# Nanobody designs against a gammaproteobacterial RNA-binding protein

Target, an RNA-binding protein from Gammaproteobacteria (possibly one domain of it): MLDKKQKRHLKARAHPLRPVVLTGQLGLTEAVLAEIDRALTAHELIKVRINAEDRQARREMAQQICDRLDAELVQILGHVATLYRENPEE

Starting nanobody (numbered sequentially, as is the target): QVQLVESGGGVVQTGDSLMLSCTVSGHTLSRGPAGWFRQTPRKQREFVAAITWSGRNAIYGNSVKGRFTVSRDNAKNMVYLRMNSLKPEDTAVYFCAVPGPTGILSPAEEIFDYWGQGTQVTVSS

The structures and binding effects described here, however plausible, were computed and not measured.

## Design 1: H27Y and L105T

In simulations of the complex, the H27Y/L105T variant was predicted to bind far less favorably than the parent sequence, at this point the starting nanobody. Binder H27, in CDR1, had made no consistent contact with the target. Binder L105, in CDR3, had rested against the target's helical R68 and hydrogen-bonded to it through the backbone. Threonine is shorter and more polar and may have covered that arginine poorly, but the variant could not be placed reliably, and neither mutation could be singled out.

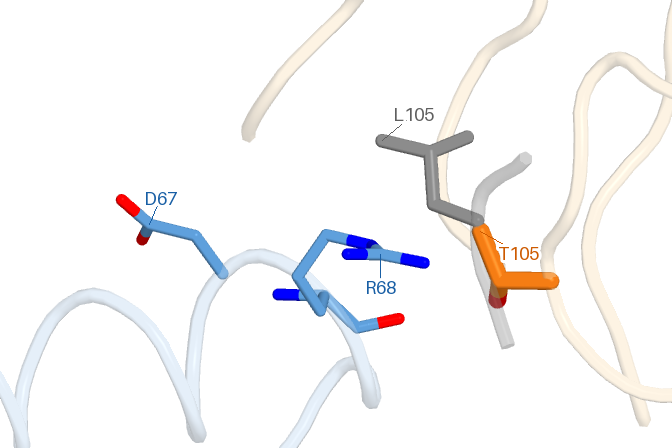
L105T overlaid on the parent's pose near target D67 and R68, with the old side chain in gray, the new one in orange and target residues in blue. Dashes in these pictures mark polar contacts in a single prediction; the text follows the consensus of the predictions, so the two can differ.

## Design 2: R31W

R31W rendered the binder much less potent in the predictions. In CDR1, R31 had hydrogen-bonded to the backbone of target E86 and lain against P88 in the same loop. With tryptophan, no dependable binding arrangement emerged. A rigid, bulky ring probably could not follow that loop as a flexible arginine did.

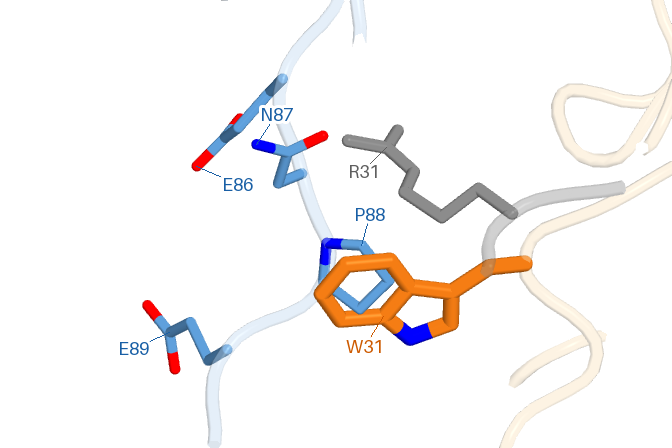
R31W overlaid on the parent's pose, with target E86, N87, P88 and E89.

## Design 3: G103N and I111L

There was reason to expect that G103N with I111L made binding stronger. G103, in CDR3, had offered only a backbone hydrogen bond to D37 on a target helix. Asparagine kept that bond, added another through its side chain and reached target R85. Binder position 111 had no lasting target contact as either isoleucine or leucine. The new contacts made N103 the likelier contributor, although the mutations were not tested separately. This variant became the parent sequence.

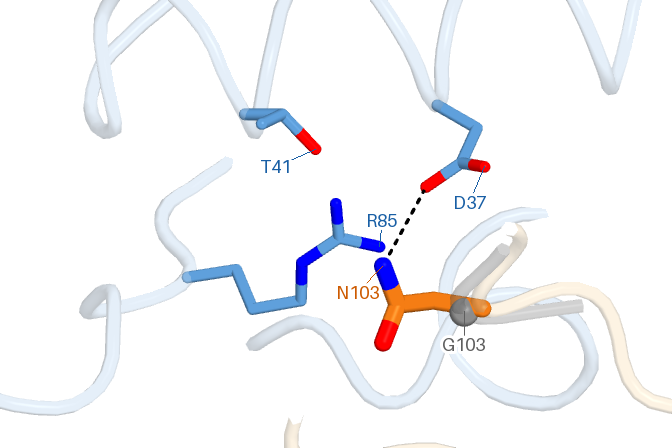
G103N beside target D37, T41 and R85.

## Design 4: L105W

Under L105W, predicted binding was far worse. Leucine had fitted against target R68 while its backbone hydrogen-bonded to that residue, whereas the tryptophan variant had no trustworthy placement. The larger ring may have kept CDR3 from approaching closely enough to form those bonds.

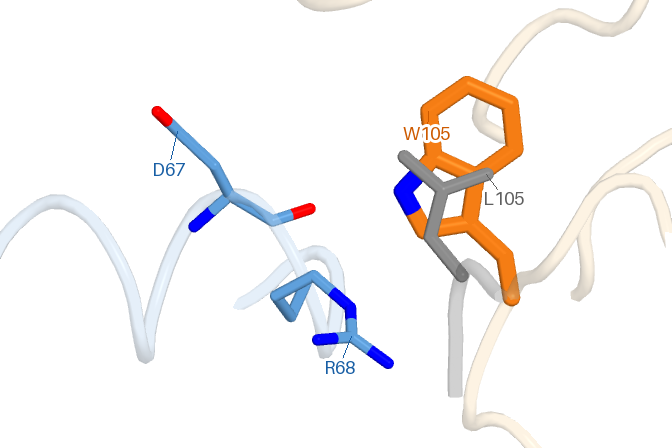
L105W near target D67 and R68.

## Design 5: S54L and L105I

The S54L/L105I variant was a weaker predicted binder than the parent sequence. S54, in CDR2, had hydrogen-bonded to the target's loop residue D70 through both backbone and hydroxyl. Leucine kept the backbone bond but set a nonpolar side chain against the aspartate. I105 preserved leucine's contacts with target R68.

Elsewhere, binder T52 gained a hydrogen bond to target D70, while binder R56 and N103 settled against target E72 and D37, respectively. These gains evidently did not compensate. The missing hydroxyl was a plausible cause, though isoleucine's different shape could also have mattered.

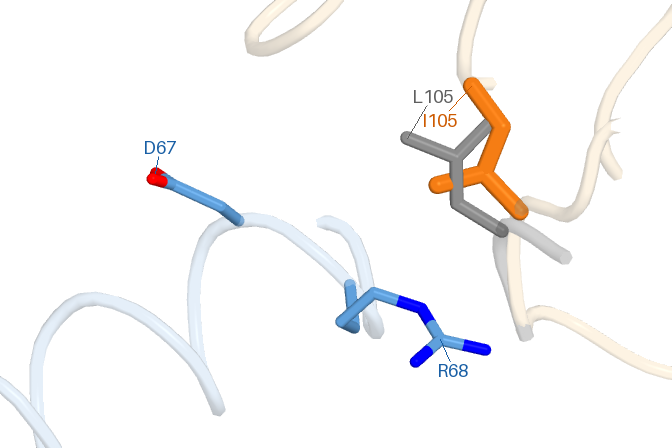
L105I beside target D67 and R68.

## Design 6: W53Y and I104T

In the modelled complex, the W53Y/I104T variant was predicted to bind less favorably than the parent sequence. Binder position 53, in CDR2, only grazed target D70 with either ring. I104, in CDR3, had nestled against L33, A34, D37 and L69 on the target's helices, and threonine retained only L69. Binder R56 gained a hydrogen bond to the backbone of target A71. Poorer coverage of a largely hydrophobic patch seemed the likeliest cost, but W53Y could not be excluded.

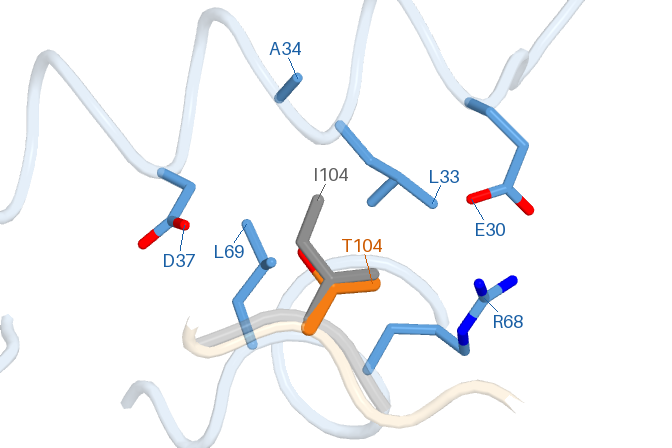
I104T among target E30, L33, A34, D37, R68 and L69.

## Design 7: S54Y

S54Y was predicted to render the binder far less potent. Tyrosine kept the backbone hydrogen bond to target D70 and leaned against that residue, but serine's side-chain bond disappeared. Although tyrosine also has a hydroxyl, it sits at the far end of a ring, probably too distant to serve the same purpose.

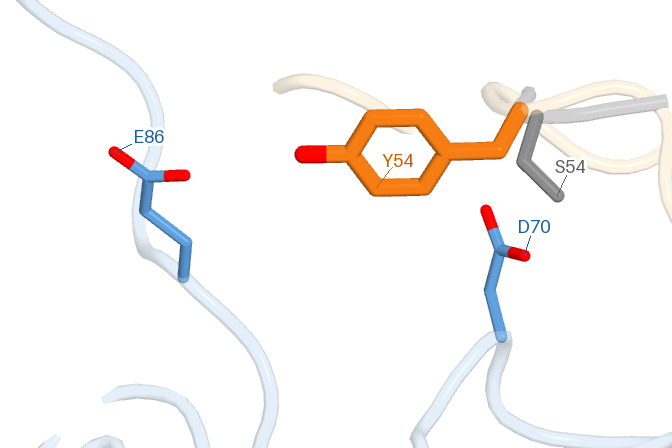
S54Y with target D70 and E86.

## Design 8: S54K and L105P

S54K with L105P was expected to make binding much weaker. No reliable model of the complex was obtained. Lysine might seem suited to the target's acidic D70 and E72, but its long chain is unlikely to reproduce serine's short-range bond to D70. Proline lacks a backbone NH and restricts the loop, which could have disrupted the bonds from binder position 105 to target R68. Either mutation might have been responsible.

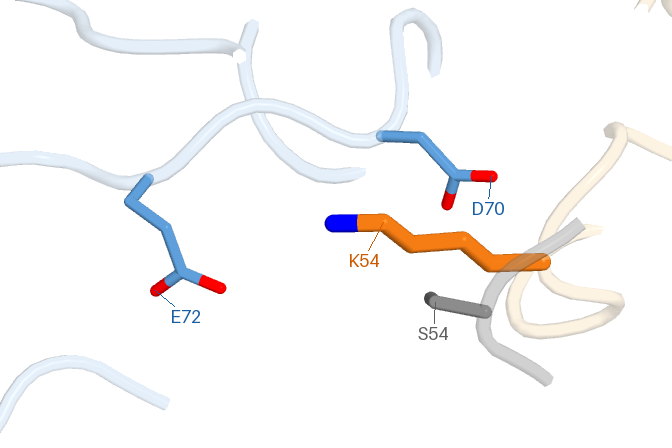
S54K near target D70 and E72.

## Design 9: R31I

Under R31I, computed binding was much worse. In the current parent sequence, R31 simply lay against target P88, and the isoleucine variant's position on the target was uncertain. Since both a branched aliphatic residue and an aromatic one had fared badly, hydrophobicity alone seemed insufficient. Arginine's reach, or its positive charge near an acidic target loop, may have mattered.

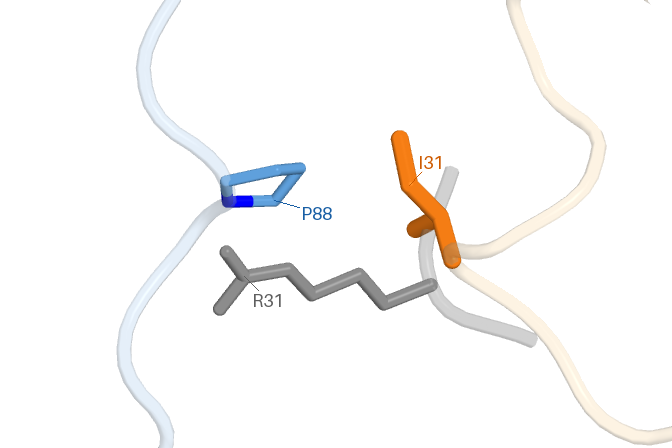
R31I overlaid on the parent's pose beside target P88.

## Design 10: S54E

The S54E variant was predicted to be a far weaker binder than the parent sequence. Serine's hydroxyl had bonded to target D70, and with glutamate the model found no convincing complex. Glutamate normally cannot donate that bond, and its negative charge would probably be repelled by target D70 and nearby E72.

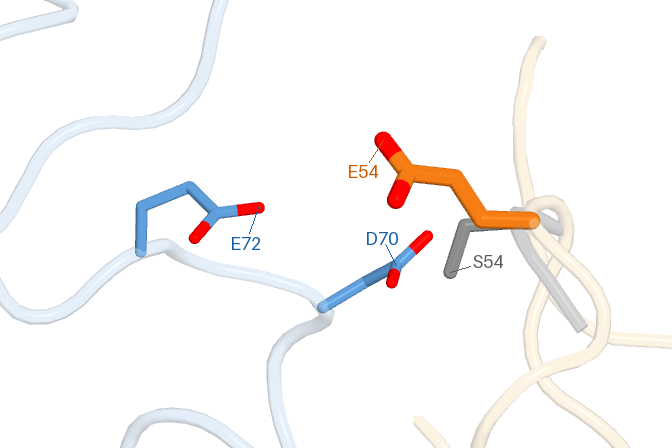
S54E overlaid on the parent's pose near target D70 and E72.

## Design 11: R56K and P101R

In simulations with the target, the R56K/P101R variant was predicted to bind more favorably than the parent sequence. R56, in CDR2, had formed salt bridges with target D70 and the strand residue E72, plus a hydrogen bond to the D70 backbone. Lysine kept only the E72 salt bridge. Position 101, in CDR3, made no persistent target contact before or after, while binder N103 came to rest against target D37.

The contacts did not readily explain the gain. R101 may have altered the loop's shape or added favorable charge near an acidic surface, but neither mutation was isolated. Both were kept in the new parent sequence.

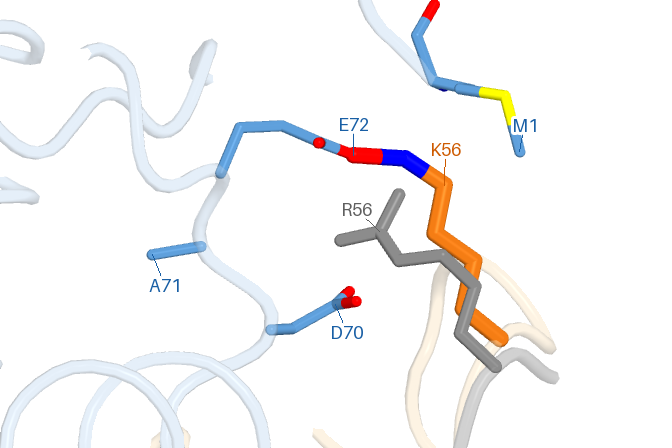
R56K with target M1, D70, A71 and E72.

## Design 12: S54A and L105P

S54A with L105P left the binder far less potent in the predictions. The variant could not be positioned with any certainty. Alanine removed the hydroxyl that had bonded to target D70, and proline again threatened the backbone bonds to target R68. Excess bulk at binder position 54 could not be the explanation here, but the pairing left open whether losing the hydroxyl alone was so costly.

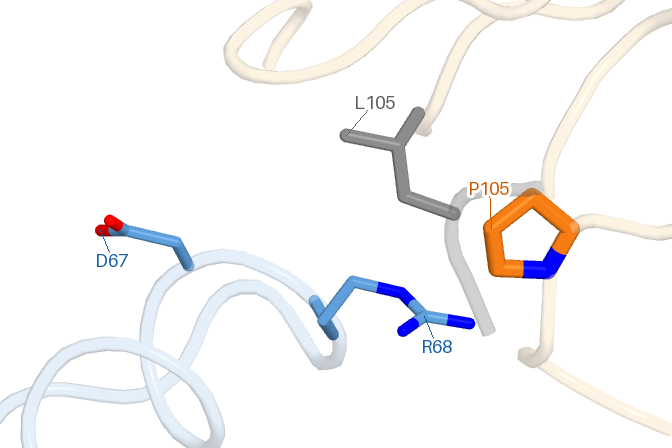
L105P near target D67 and R68.

## Design 13: N103E and L105E

There was reason to expect much weaker binding with N103E and L105E together. N103 had hydrogen-bonded to target D37 and contacted R85, while L105 had held target R68. The variant gave no credible bound structure. Although both positions lay near arginines, the glutamates also approached the target's acidic D37 and D67. Repulsion, the loss of leucine's nonpolar surface, or both could have outweighed any attraction.

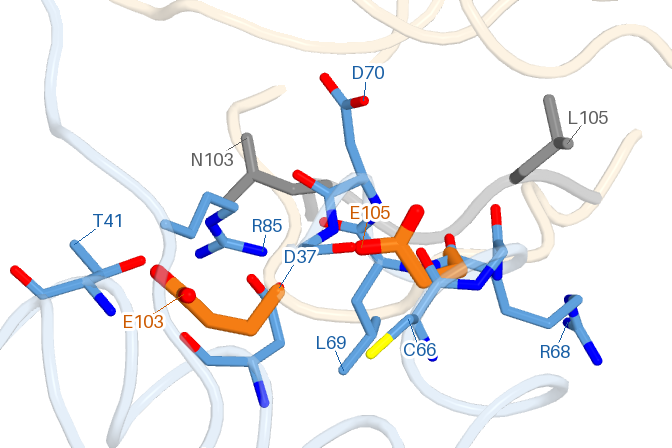
N103E and L105E overlaid on the parent's pose, with target residues including D37, D67, R68 and R85.

## Design 14: N103Y

Under N103Y, modelled binding was better. Tyrosine gave up asparagine's side-chain hydrogen bond and close fit with target D37, but kept the backbone bond to D37 and the contact with target R85. An aromatic ring offers a broad face to an arginine, which may have been worth more than the lost bond. This single mutation was adopted into the parent sequence.

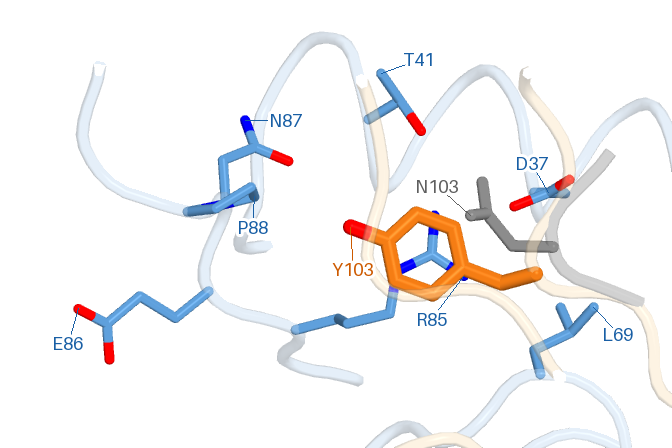
N103Y with target D37, T41, R85 and neighboring residues.

## Design 15: R101P and Y103N

The R101P/Y103N variant was a much weaker predicted binder than the parent sequence. Both mutations restored earlier residues. Binder P101 just brushed target D37, whereas R101 had lacked a regular partner. N103 regained its side-chain bond to D37 and still touched target R85, so an extra hydrogen bond again did not mean a better prediction. The result agreed with the preference for tyrosine, and its size hinted that R101 also helped, perhaps indirectly.

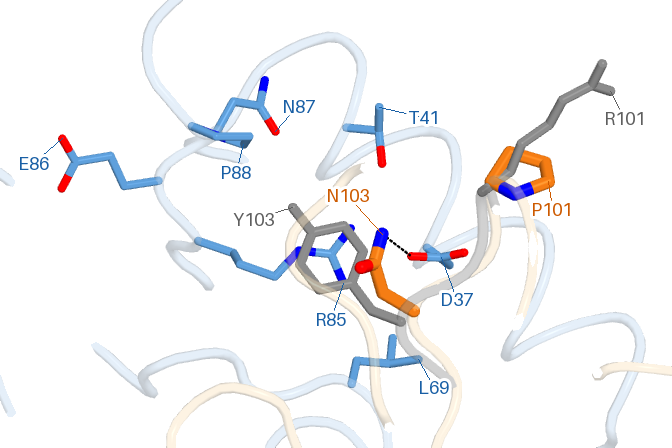
Y103N and R101P, with target residues including D37, T41 and R85.

## Design 16: R31M and L105I

In the simulated complex, the R31M/L105I variant was predicted to bind less favorably than the parent sequence. M31 still lay against target P88, and I105 kept the backbone bonds and side-chain contact with target R68. However, binder N57 in CDR2 lost its contact with target D67. Methionine's flexible chain may have mimicked arginine better than tryptophan or isoleucine had, though without the charge. The cost could not be divided between the two mutations.

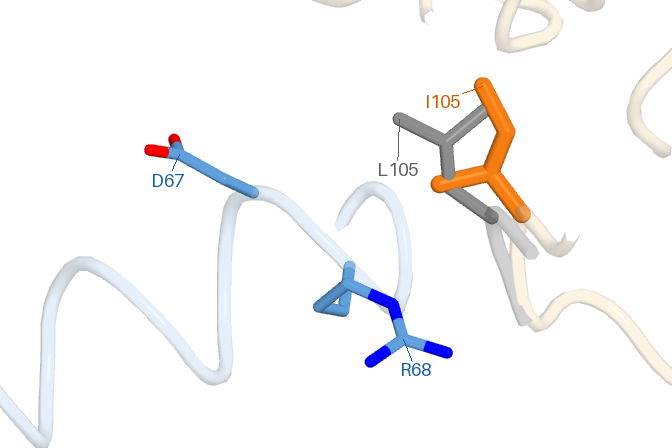
L105I next to target D67 and R68.

## Final sequence

Design 14 was the best overall, with far better predicted binding than the starting nanobody and a confidently modelled interface. Relative to the start, it carried R56K, P101R, G103Y and I111L.

Final nanobody: QVQLVESGGGVVQTGDSLMLSCTVSGHTLSRGPAGWFRQTPRKQREFVAAITWSGKNAIYGNSVKGRFTVSRDNAKNMVYLRMNSLKPEDTAVYFCAVPGRTYILSPAEELFDYWGQGTQVTVSS

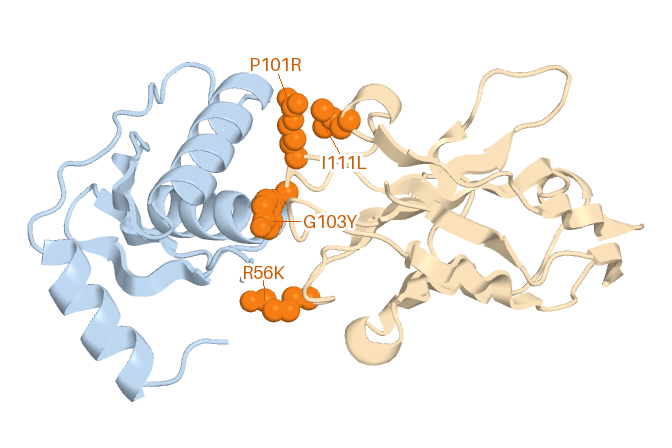
The whole final complex, with the target in pale blue, the binder in pale orange and the side chains that differ from the start as orange spheres.

## What the predictions favored

The predictions favored a CDR3 that combined hydrogen bonds with well-fitted nonpolar side chains. Binder T102 and the backbone of position 103 bonded to target D37, and tyrosine was preferred to asparagine at 103, against target R85. I104 covered the patch around target L33, A34 and L69, and L105 lay against target R68 with its backbone free to bond.

In CDR2, they favored a small hydrogen-bond donor, S54, at target D70, supported by T52 and the W53 backbone. A positive side chain at binder position 56 paired with target E72, and N57 touched target D67. In CDR1, the long, charged R31 was preferred beside target P88. R101 and L111 came with improved designs but made no consistent target contact, and their individual value remained uncertain.

The predictions argued most directly against tryptophan or isoleucine at binder position 31, tyrosine or glutamate at 54, and tryptophan at 105. Paired mutations also cautioned against a smaller polar residue at 104, proline at 105 and acidic side chains at 103 and 105. Every design that replaced R31, S54 or L105 was predicted to bind less well than its parent sequence.